# Shaping a nanobody interface on a Bacteroidales transposase

The target is a transposase from Bacteroidales, or possibly one domain of it.

Target sequence: MLSINGLHNFYYLPELHDMRCKAQRICEIIRGRYHRDPLNGDVYMFMSKDQRKVHMIHYERNAYYLHEKSFIKGYKFMKIERKNDVTVYKIDWKDLVTILETPVITSIRI

The binder is a nanobody, a single antibody domain with three variable loops (CDR1 to CDR3) on a conserved framework.

Starting nanobody sequence: QVQLVESGGGLVQAGGSLRLSCAASGFTVEYRLMGWYRQAPGKQRELVAAILAGNIEAYADFVEGRFTISRGNAKNTVYLQMNSLSVEDTAVYYCATSSFPFRLGRADYWGQGTQVTVSS

A model of the two together, with the target as the first chain:
Amino acid sequence: MLSINGLHNFYYLPELHDMRCKAQRICEIIRGRYHRDPLNGDVYMFMSKDQRKVHMIHYERNAYYLHEKSFIKGYKFMKIERKNDVTVYKIDWKDLVTILETPVITSIRI
Amino acid sequence: QVQLVESGGGLVQAGGSLRLSCAASGFTVEYRLMGWYRQAPGKQRELVAAILAGNIEAYADFVEGRFTISRGNAKNTVYLQMNSLSVEDTAVYYCATSSFPFRLGRADYWGQGTQVTVSS
């Protein structure tokens, strides 16, 4: 179970939106595109374009973990505005909790 | 004792701009989760923008890049720059923070609000 606390480094990848990517492909992207080590225990987060899904990947004890959080219809994650040329954002763990636990209500009329 | 005092609201024509301020006392805004909310008559209060402990900015979809949240740590103040305003932005705007700093949807401290009225 991933514990969100100060014992991990958390990163947000604003350009990655493909929720179909599995651990092997995500690790190729982290290593090849972002020039970082996917095996060092750092946690990487990315969000679908419609803001309804978040994936978090980390490697621990010879295993990859890929977590998904999806809001039900009518709710989504806050839009996180990208600043300038930053391709990888380090996220404080308290901010990650805020992002994961603070949904935005969409105005869906039925 | 925590106090939040909003200012900068007023009447503005559609397409215009306003800058809202939220002066804080009883705590420092630096590294603090702070939010702006709004409430139009007959509607539920809704999150507009938040600035997170690590200075990540988050916005509701309806903002559509028109608003910018920021903080002025020297003045212990949080700002909301609002551009390209439309009639649908008419509301009372509230500055807020939480004693439980991880949940903006459960803000415990609110300002008294500042009225923004956008005319066509």

The site on the target combines a helical face, spanning K94 to E101, with neighbouring loops that include the stretch from Y75 to K83 and residues T102, V104 and I105. Numbering is sequential along each chain and follows no antibody scheme. All structures here are computer models, and the effects on binding are predicted from them, not measured. Each trial makes one edit to the best design so far, called the incumbent, and is judged against it.

## CDR2 between the target's loop and helix

Trial 1 makes the edit E57D in CDR2. The nanobody's E57 forms a backbone-to-backbone hydrogen bond with target E81 and a salt bridge with target K83. The edit is predicted to weaken binding greatly, and the variant has no reliably modelled position on the target. Aspartate keeps the charge but is one methylene shorter, so reach may matter here, as may its lower preference for an extended backbone.

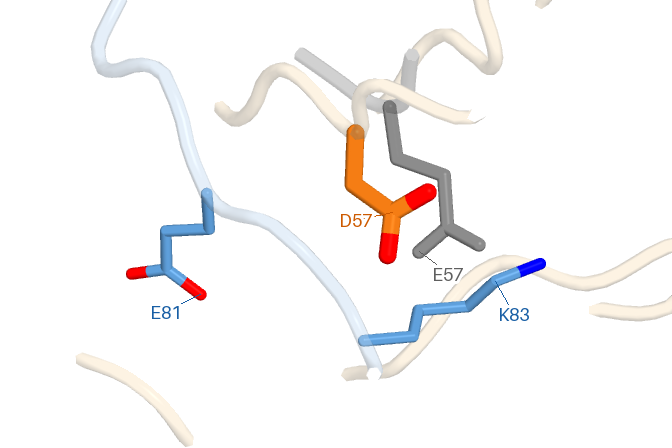
E57D beside target E81 and K83, with the old side chain in gray, the new one in orange and target residues in blue. The close-ups each come from a single predicted structure, whose polar contacts are dashed; only those that persist from model to model count as bonds in the text.

In trial 2, A53P replaces a CDR2 alanine whose backbone hydrogen-bonds to D95 on the target helix. The modelled interface deteriorates sharply, leaving no trustworthy contacts to inspect. Proline has no amide hydrogen to offer a carboxylate and also restricts the backbone, so it probably removes the bond or distorts the loop.

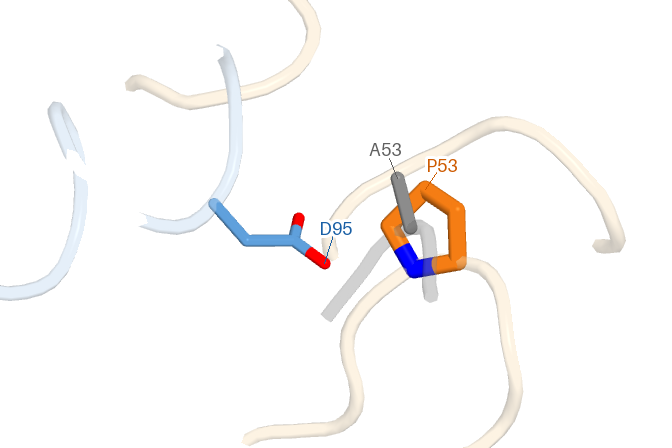
A53P, laid onto the earlier design's pose, beside target D95.

Trial 3, L52N, changes the adjacent CDR2 leucine, which rests against target D95 and I99. Predicted binding is much weaker, and no convincing complex emerges. Asparagine branches like leucine but is polar, which likely makes it a poor partner for the hydrocarbon side chain of I99.

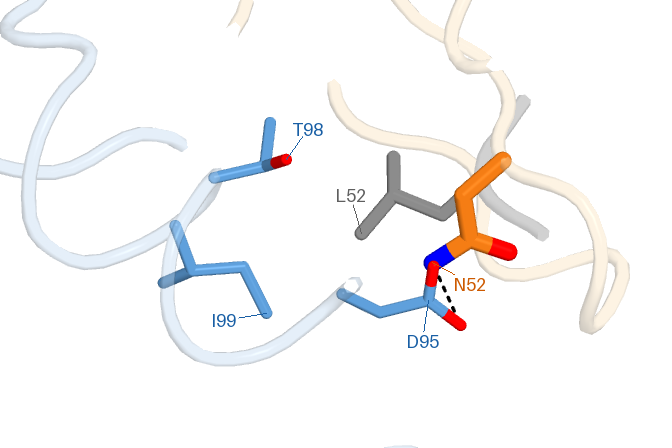
L52N with target D95, T98 and I99.

Trial 4 replaces the same leucine, still against target D95 and I99, with an aromatic residue: L52Y. This is predicted to weaken binding severely, and the nanobody's placement becomes uncertain. Tyrosine offers ample nonpolar surface, but its long, rigid ring may not fit the space beside the helix. The starting design remains the incumbent.

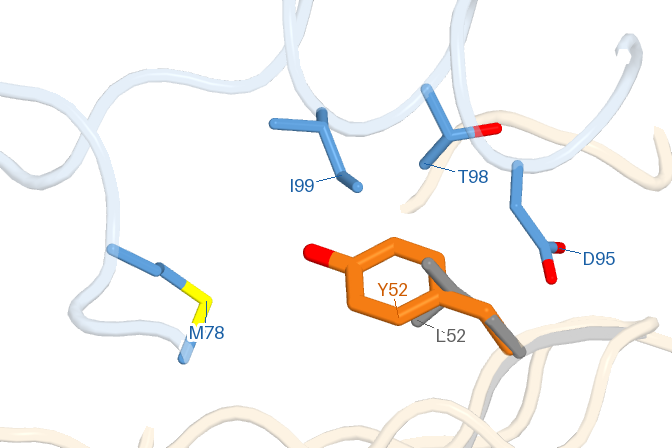
L52Y with target M78, D95, T98 and I99.

## CDR1 and CDR3 around target T98

Trial 5 introduces L33P in CDR1, where the leucine lies against target T98. The modelled interface improves, and the variant becomes the incumbent. Proline keeps the contact with T98, while nanobody L47 gains one with target T102 and nanobody I56 moves from target I91 to Y89. The local contact does not explain the gain, although a more compact residue may let the nanobody settle differently.

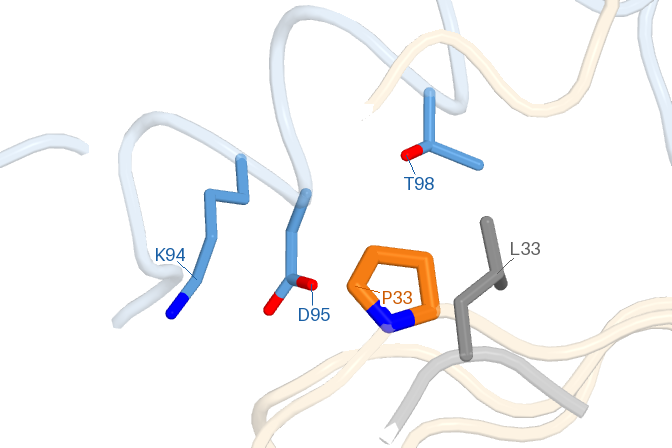
L33P with target K94, D95 and T98.

In this incumbent, L104 of CDR3 also touches target T98, and trial 6 shortens it with L104V. A large loss of binding is predicted, with no dependable arrangement of the two proteins. Valine branches closer to the backbone, so it may fall short of the helix or alter the shape of CDR3. Leucine stays.

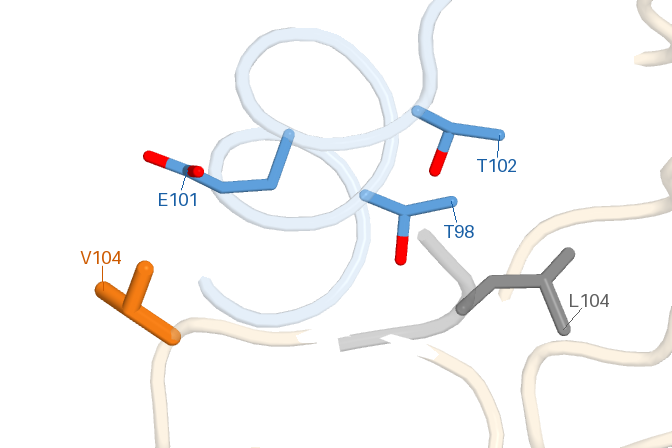
L104V, laid onto the earlier design's pose, with target T98, E101 and T102.

Trial 7, P33Q, exchanges the CDR1 proline that contacts target T98 for a flexible polar residue. The edit is predicted to strengthen binding and is carried forward. Q33 still lies against T98, and now hydrogen-bonds to target D95, T98 and the backbone of K94. An amide can both donate and accept hydrogen bonds, which seems to suit this polar patch. That apparently outweighs the contacts lost between nanobody L47, I56 and L104 and target T102, Y89 and T98, respectively.

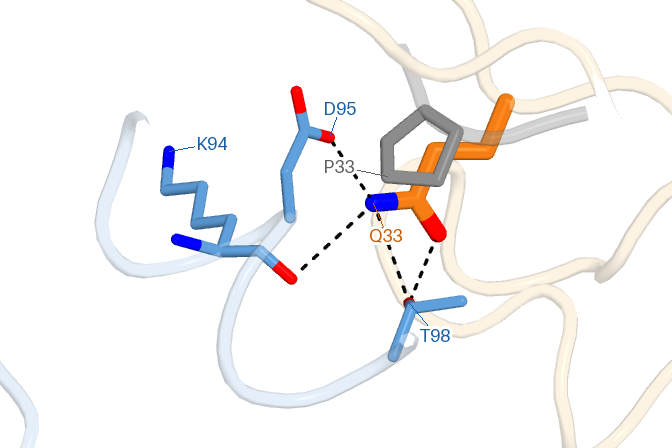
P33Q with target K94, D95 and T98.

## Target M78 and the adjoining helix face

Trial 8 makes A58G in CDR2, removing the methyl group of an alanine that sits against target M78. Predicted binding strengthens, so glycine joins Q33 in the incumbent. G58 only grazes target M78 and K79. However, nanobody A50 takes over from L47 in contacting M78, and framework residue E46 meets target I105. Removing a side chain plausibly lets the surrounding surfaces fit together better.

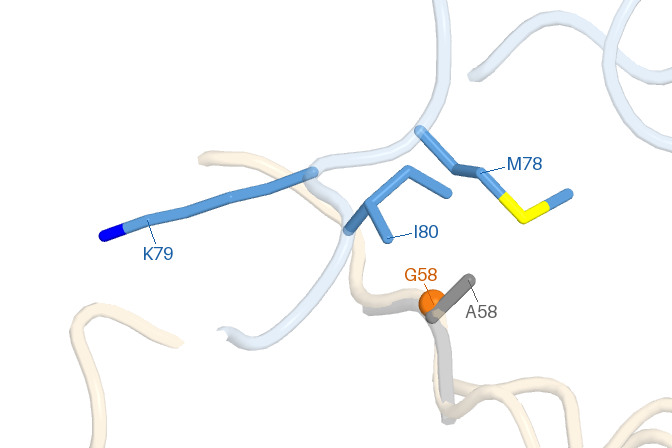
A58G with target M78, K79 and I80.

In trial 9, Q33N shortens the CDR1 glutamine that bonds to target K94, D95 and T98. The modelled interface deteriorates, and glutamine is retained. N33 keeps only the hydrogen bond to T98, and added packing of nanobody D61 on target K76 and nanobody F102 on target V97 does not compensate. The same amide on a shorter stem probably cannot reach all its partners.

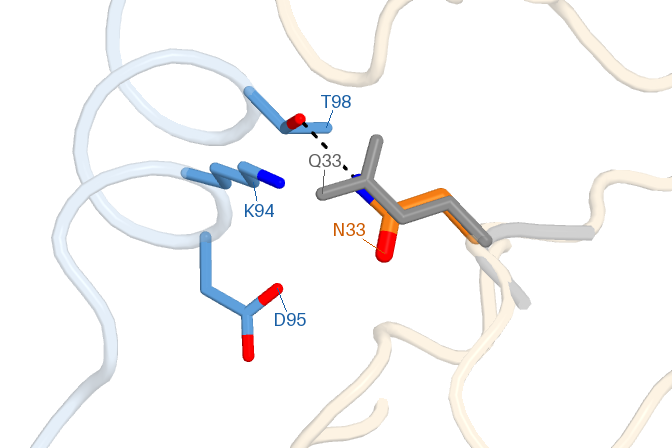
Q33N with target K94, D95 and T98.

Trial 10, G58Y, puts a large ring where the CDR2 glycine makes only glancing contact with target M78 and K79. Binding is expected to be far weaker. The tyrosine does contact target M78 and V104, but the nanobody shifts. Its A53 now touches target D92, while its Q33, E46 and L47 lose their packing against target T98, I105 and V104, respectively. The ring seems to act as a wedge, gaining local contact at the expense of the wider fit.

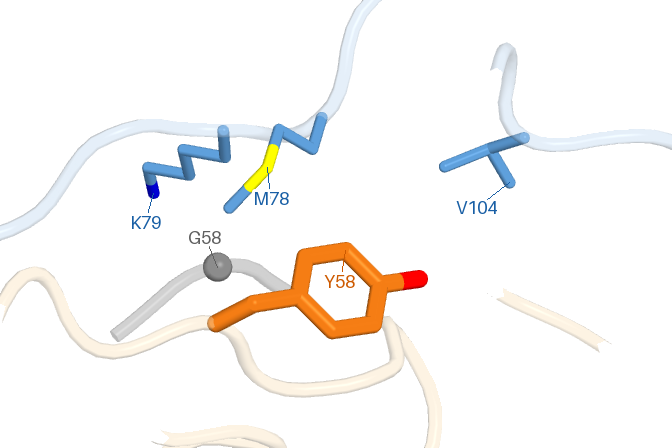
G58Y with target M78, K79 and V104.

Trial 11 applies L52V to the CDR2 leucine, which in this incumbent contacts target D95, T98 and I99. The modelled interface deteriorates greatly, and no bound arrangement can be assigned with confidence. Valine is also nonpolar, so hydrophobicity alone appears insufficient without leucine's length and shape.

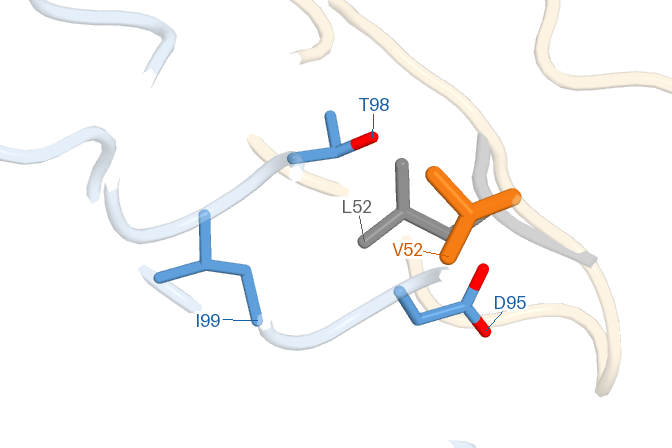
L52V, laid onto the earlier design's pose, with target D95, T98 and I99.

Trial 12, L52Q, presents a longer, more flexible side chain to the leucine's partners, target D95, T98 and I99. Predicted binding falls steeply, again without a credible complex. Glutamine has the reach, but its polar tip may be costly to bury near I99. Taken with asparagine, tyrosine and valine, it suggests that this position needs both the shape and the nonpolar character of leucine.

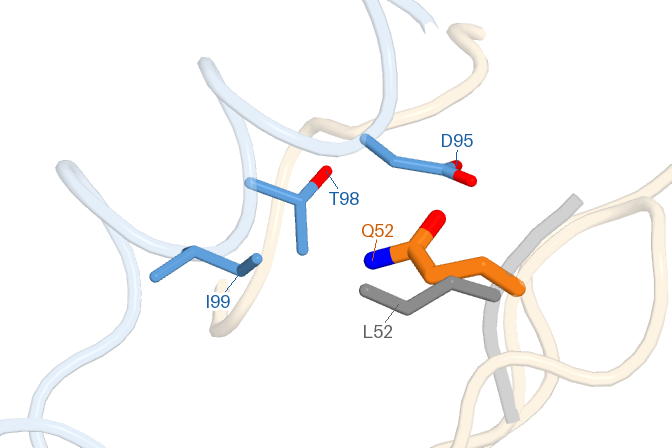
L52Q, laid onto the earlier design's pose, with target D95, T98 and I99.

In trial 13, G58V adds a small branched side chain to the CDR2 glycine that skims target M78 and K79. The edit is predicted to weaken binding substantially. Valine contacts target M78 and I80, but the nanobody is displaced, and its L47, A50 and L52 part from target V104, M78 and T98, respectively. Glycine thus outranks alanine, tyrosine and valine, which implies little room for a side chain here.

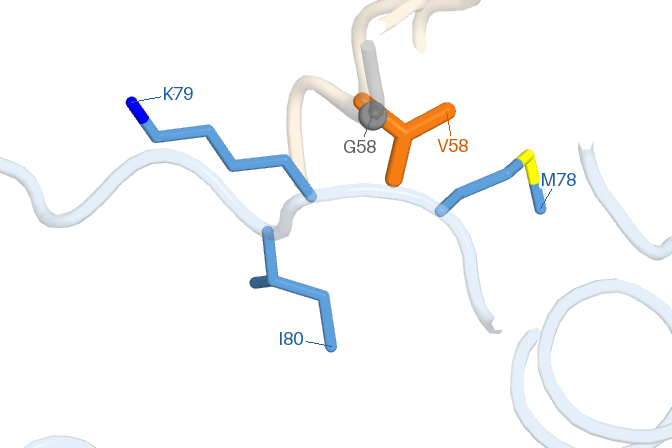
G58V with target M78, K79 and I80.

## The CDR loops along the helix and its flanks

Trial 14 makes G54D in CDR2, where the glycine backbone hydrogen-bonds to target D95. The modelled interface becomes far worse, and the variant cannot be placed reliably. The new carboxylate may be repelled by D95, or the loop may need a backbone conformation that only glycine adopts easily.

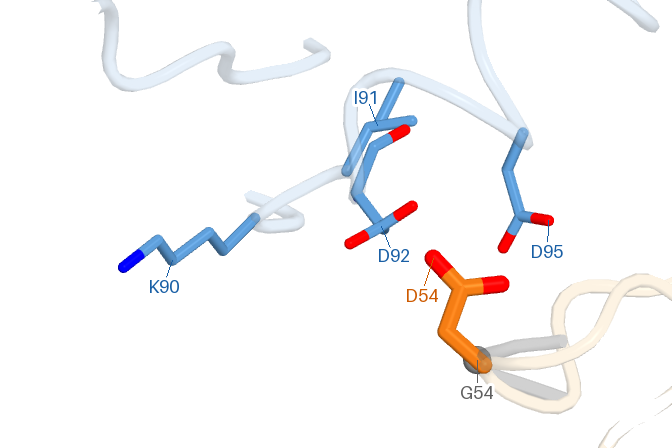
G54D, laid onto the earlier design's pose, with target K90, I91, D92 and D95.

Trial 15, G105S, alters a CDR3 glycine whose backbone hydrogen-bonds to target T102. Predicted binding is essentially unchanged, and the incumbent keeps its glycine. In place of the bond to T102, serine touches and hydrogen-bonds to target E101. One polar interaction seems to be traded for another of similar value.

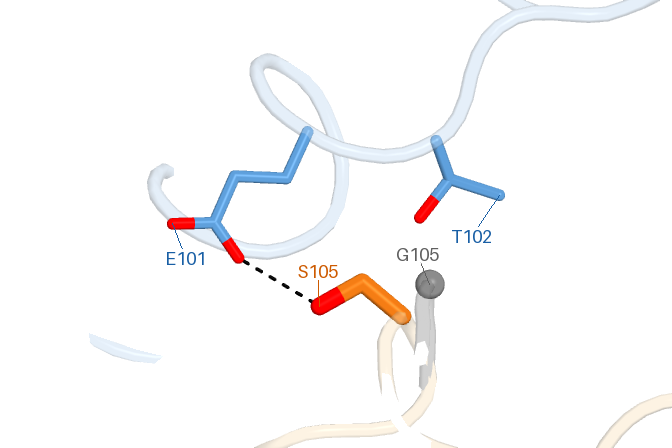
G105S with target E101 and T102.

In trial 16, N55H replaces a CDR2 asparagine that only brushes target K83. The edit is predicted to weaken binding drastically, and it yields no well-defined complex. So slight a contact does not explain the result. Asparagine often supports tight turns, so its role may be to shape the loop that carries nanobody A53 and G54.

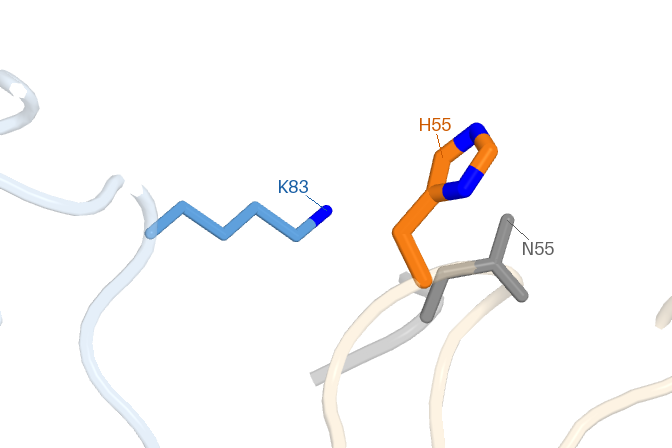
N55H, laid onto the earlier design's pose, beside target K83.

Trial 17, Q33Y, substitutes an aromatic ring for the CDR1 amide that bonds to target K94, D95 and T98. The modelled interface deteriorates sharply. Tyrosine still rests on T98 but makes none of those hydrogen bonds, and nanobody G105 loses its bond to target T102. As with leucine and proline, packing alone appears to be worth less here than glutamine's polar network.

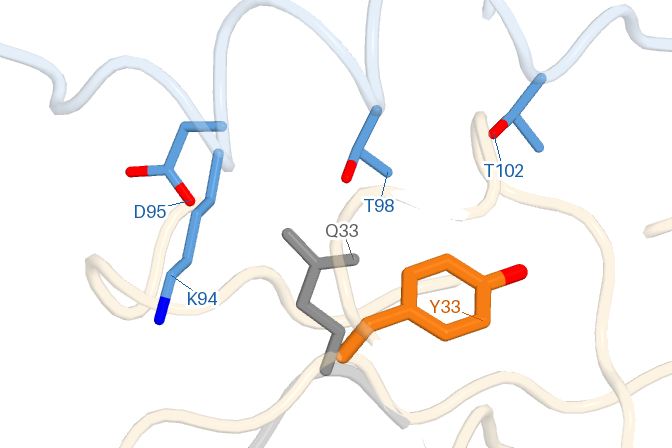
Q33Y with target K94, D95, T98 and T102.

## The interface as a whole

The best design is the incumbent from trial 8, which differs from the start by L33Q/A58G, with proline as an intermediate step at position 33. It is predicted to bind much more strongly than the starting design, although confidence in its modelled interface is only moderate.

Final nanobody sequence: QVQLVESGGGLVQAGGSLRLSCAASGFTVEYRQMGWYRQAPGKQRELVAAILAGNIEGYADFVEGRFTISRGNAKNTVYLQMNSLSVEDTAVYYCATSSFPFRLGRADYWGQGTQVTVSS

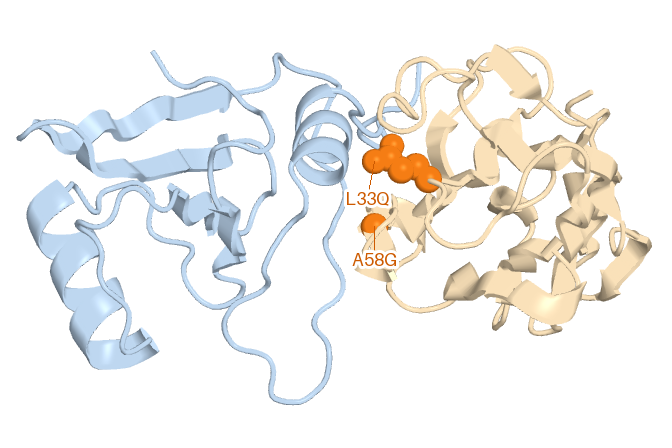
The final complex, with the target in pale blue, the nanobody in pale orange and the changes from the start, L33Q/A58G, as orange spheres.

The predictions favor a binder that holds the target helix with both hydrogen bonds and closely fitted packing. Nanobody position 33 does best with glutamine, whose amide reaches target K94, D95 and T98, and position 52 with leucine against target D95, T98 and I99. Nanobody A53 and G54 present their backbone to target D95 and are best retained along with N55. In CDR3, leucine is preferred to valine at 104, whereas 105 accepts glycine or serine.

Along the target's loop, the favored design pairs the backbones of its E57 and Y59 with target E81 and K79, with a glycine between them at 58. Salt bridges from nanobody D61 to target K76 and from nanobody R103 to target E101, together with framework packing on target V104 and I105, add to the modelled interface, though no trial edits those residues. The changes to avoid in the binder are shorter side chains at 33 and 57, aromatic rings at 33 and 52, polar or smaller residues at 52, proline at 53, aspartate at 54, histidine at 55 and added bulk at 58.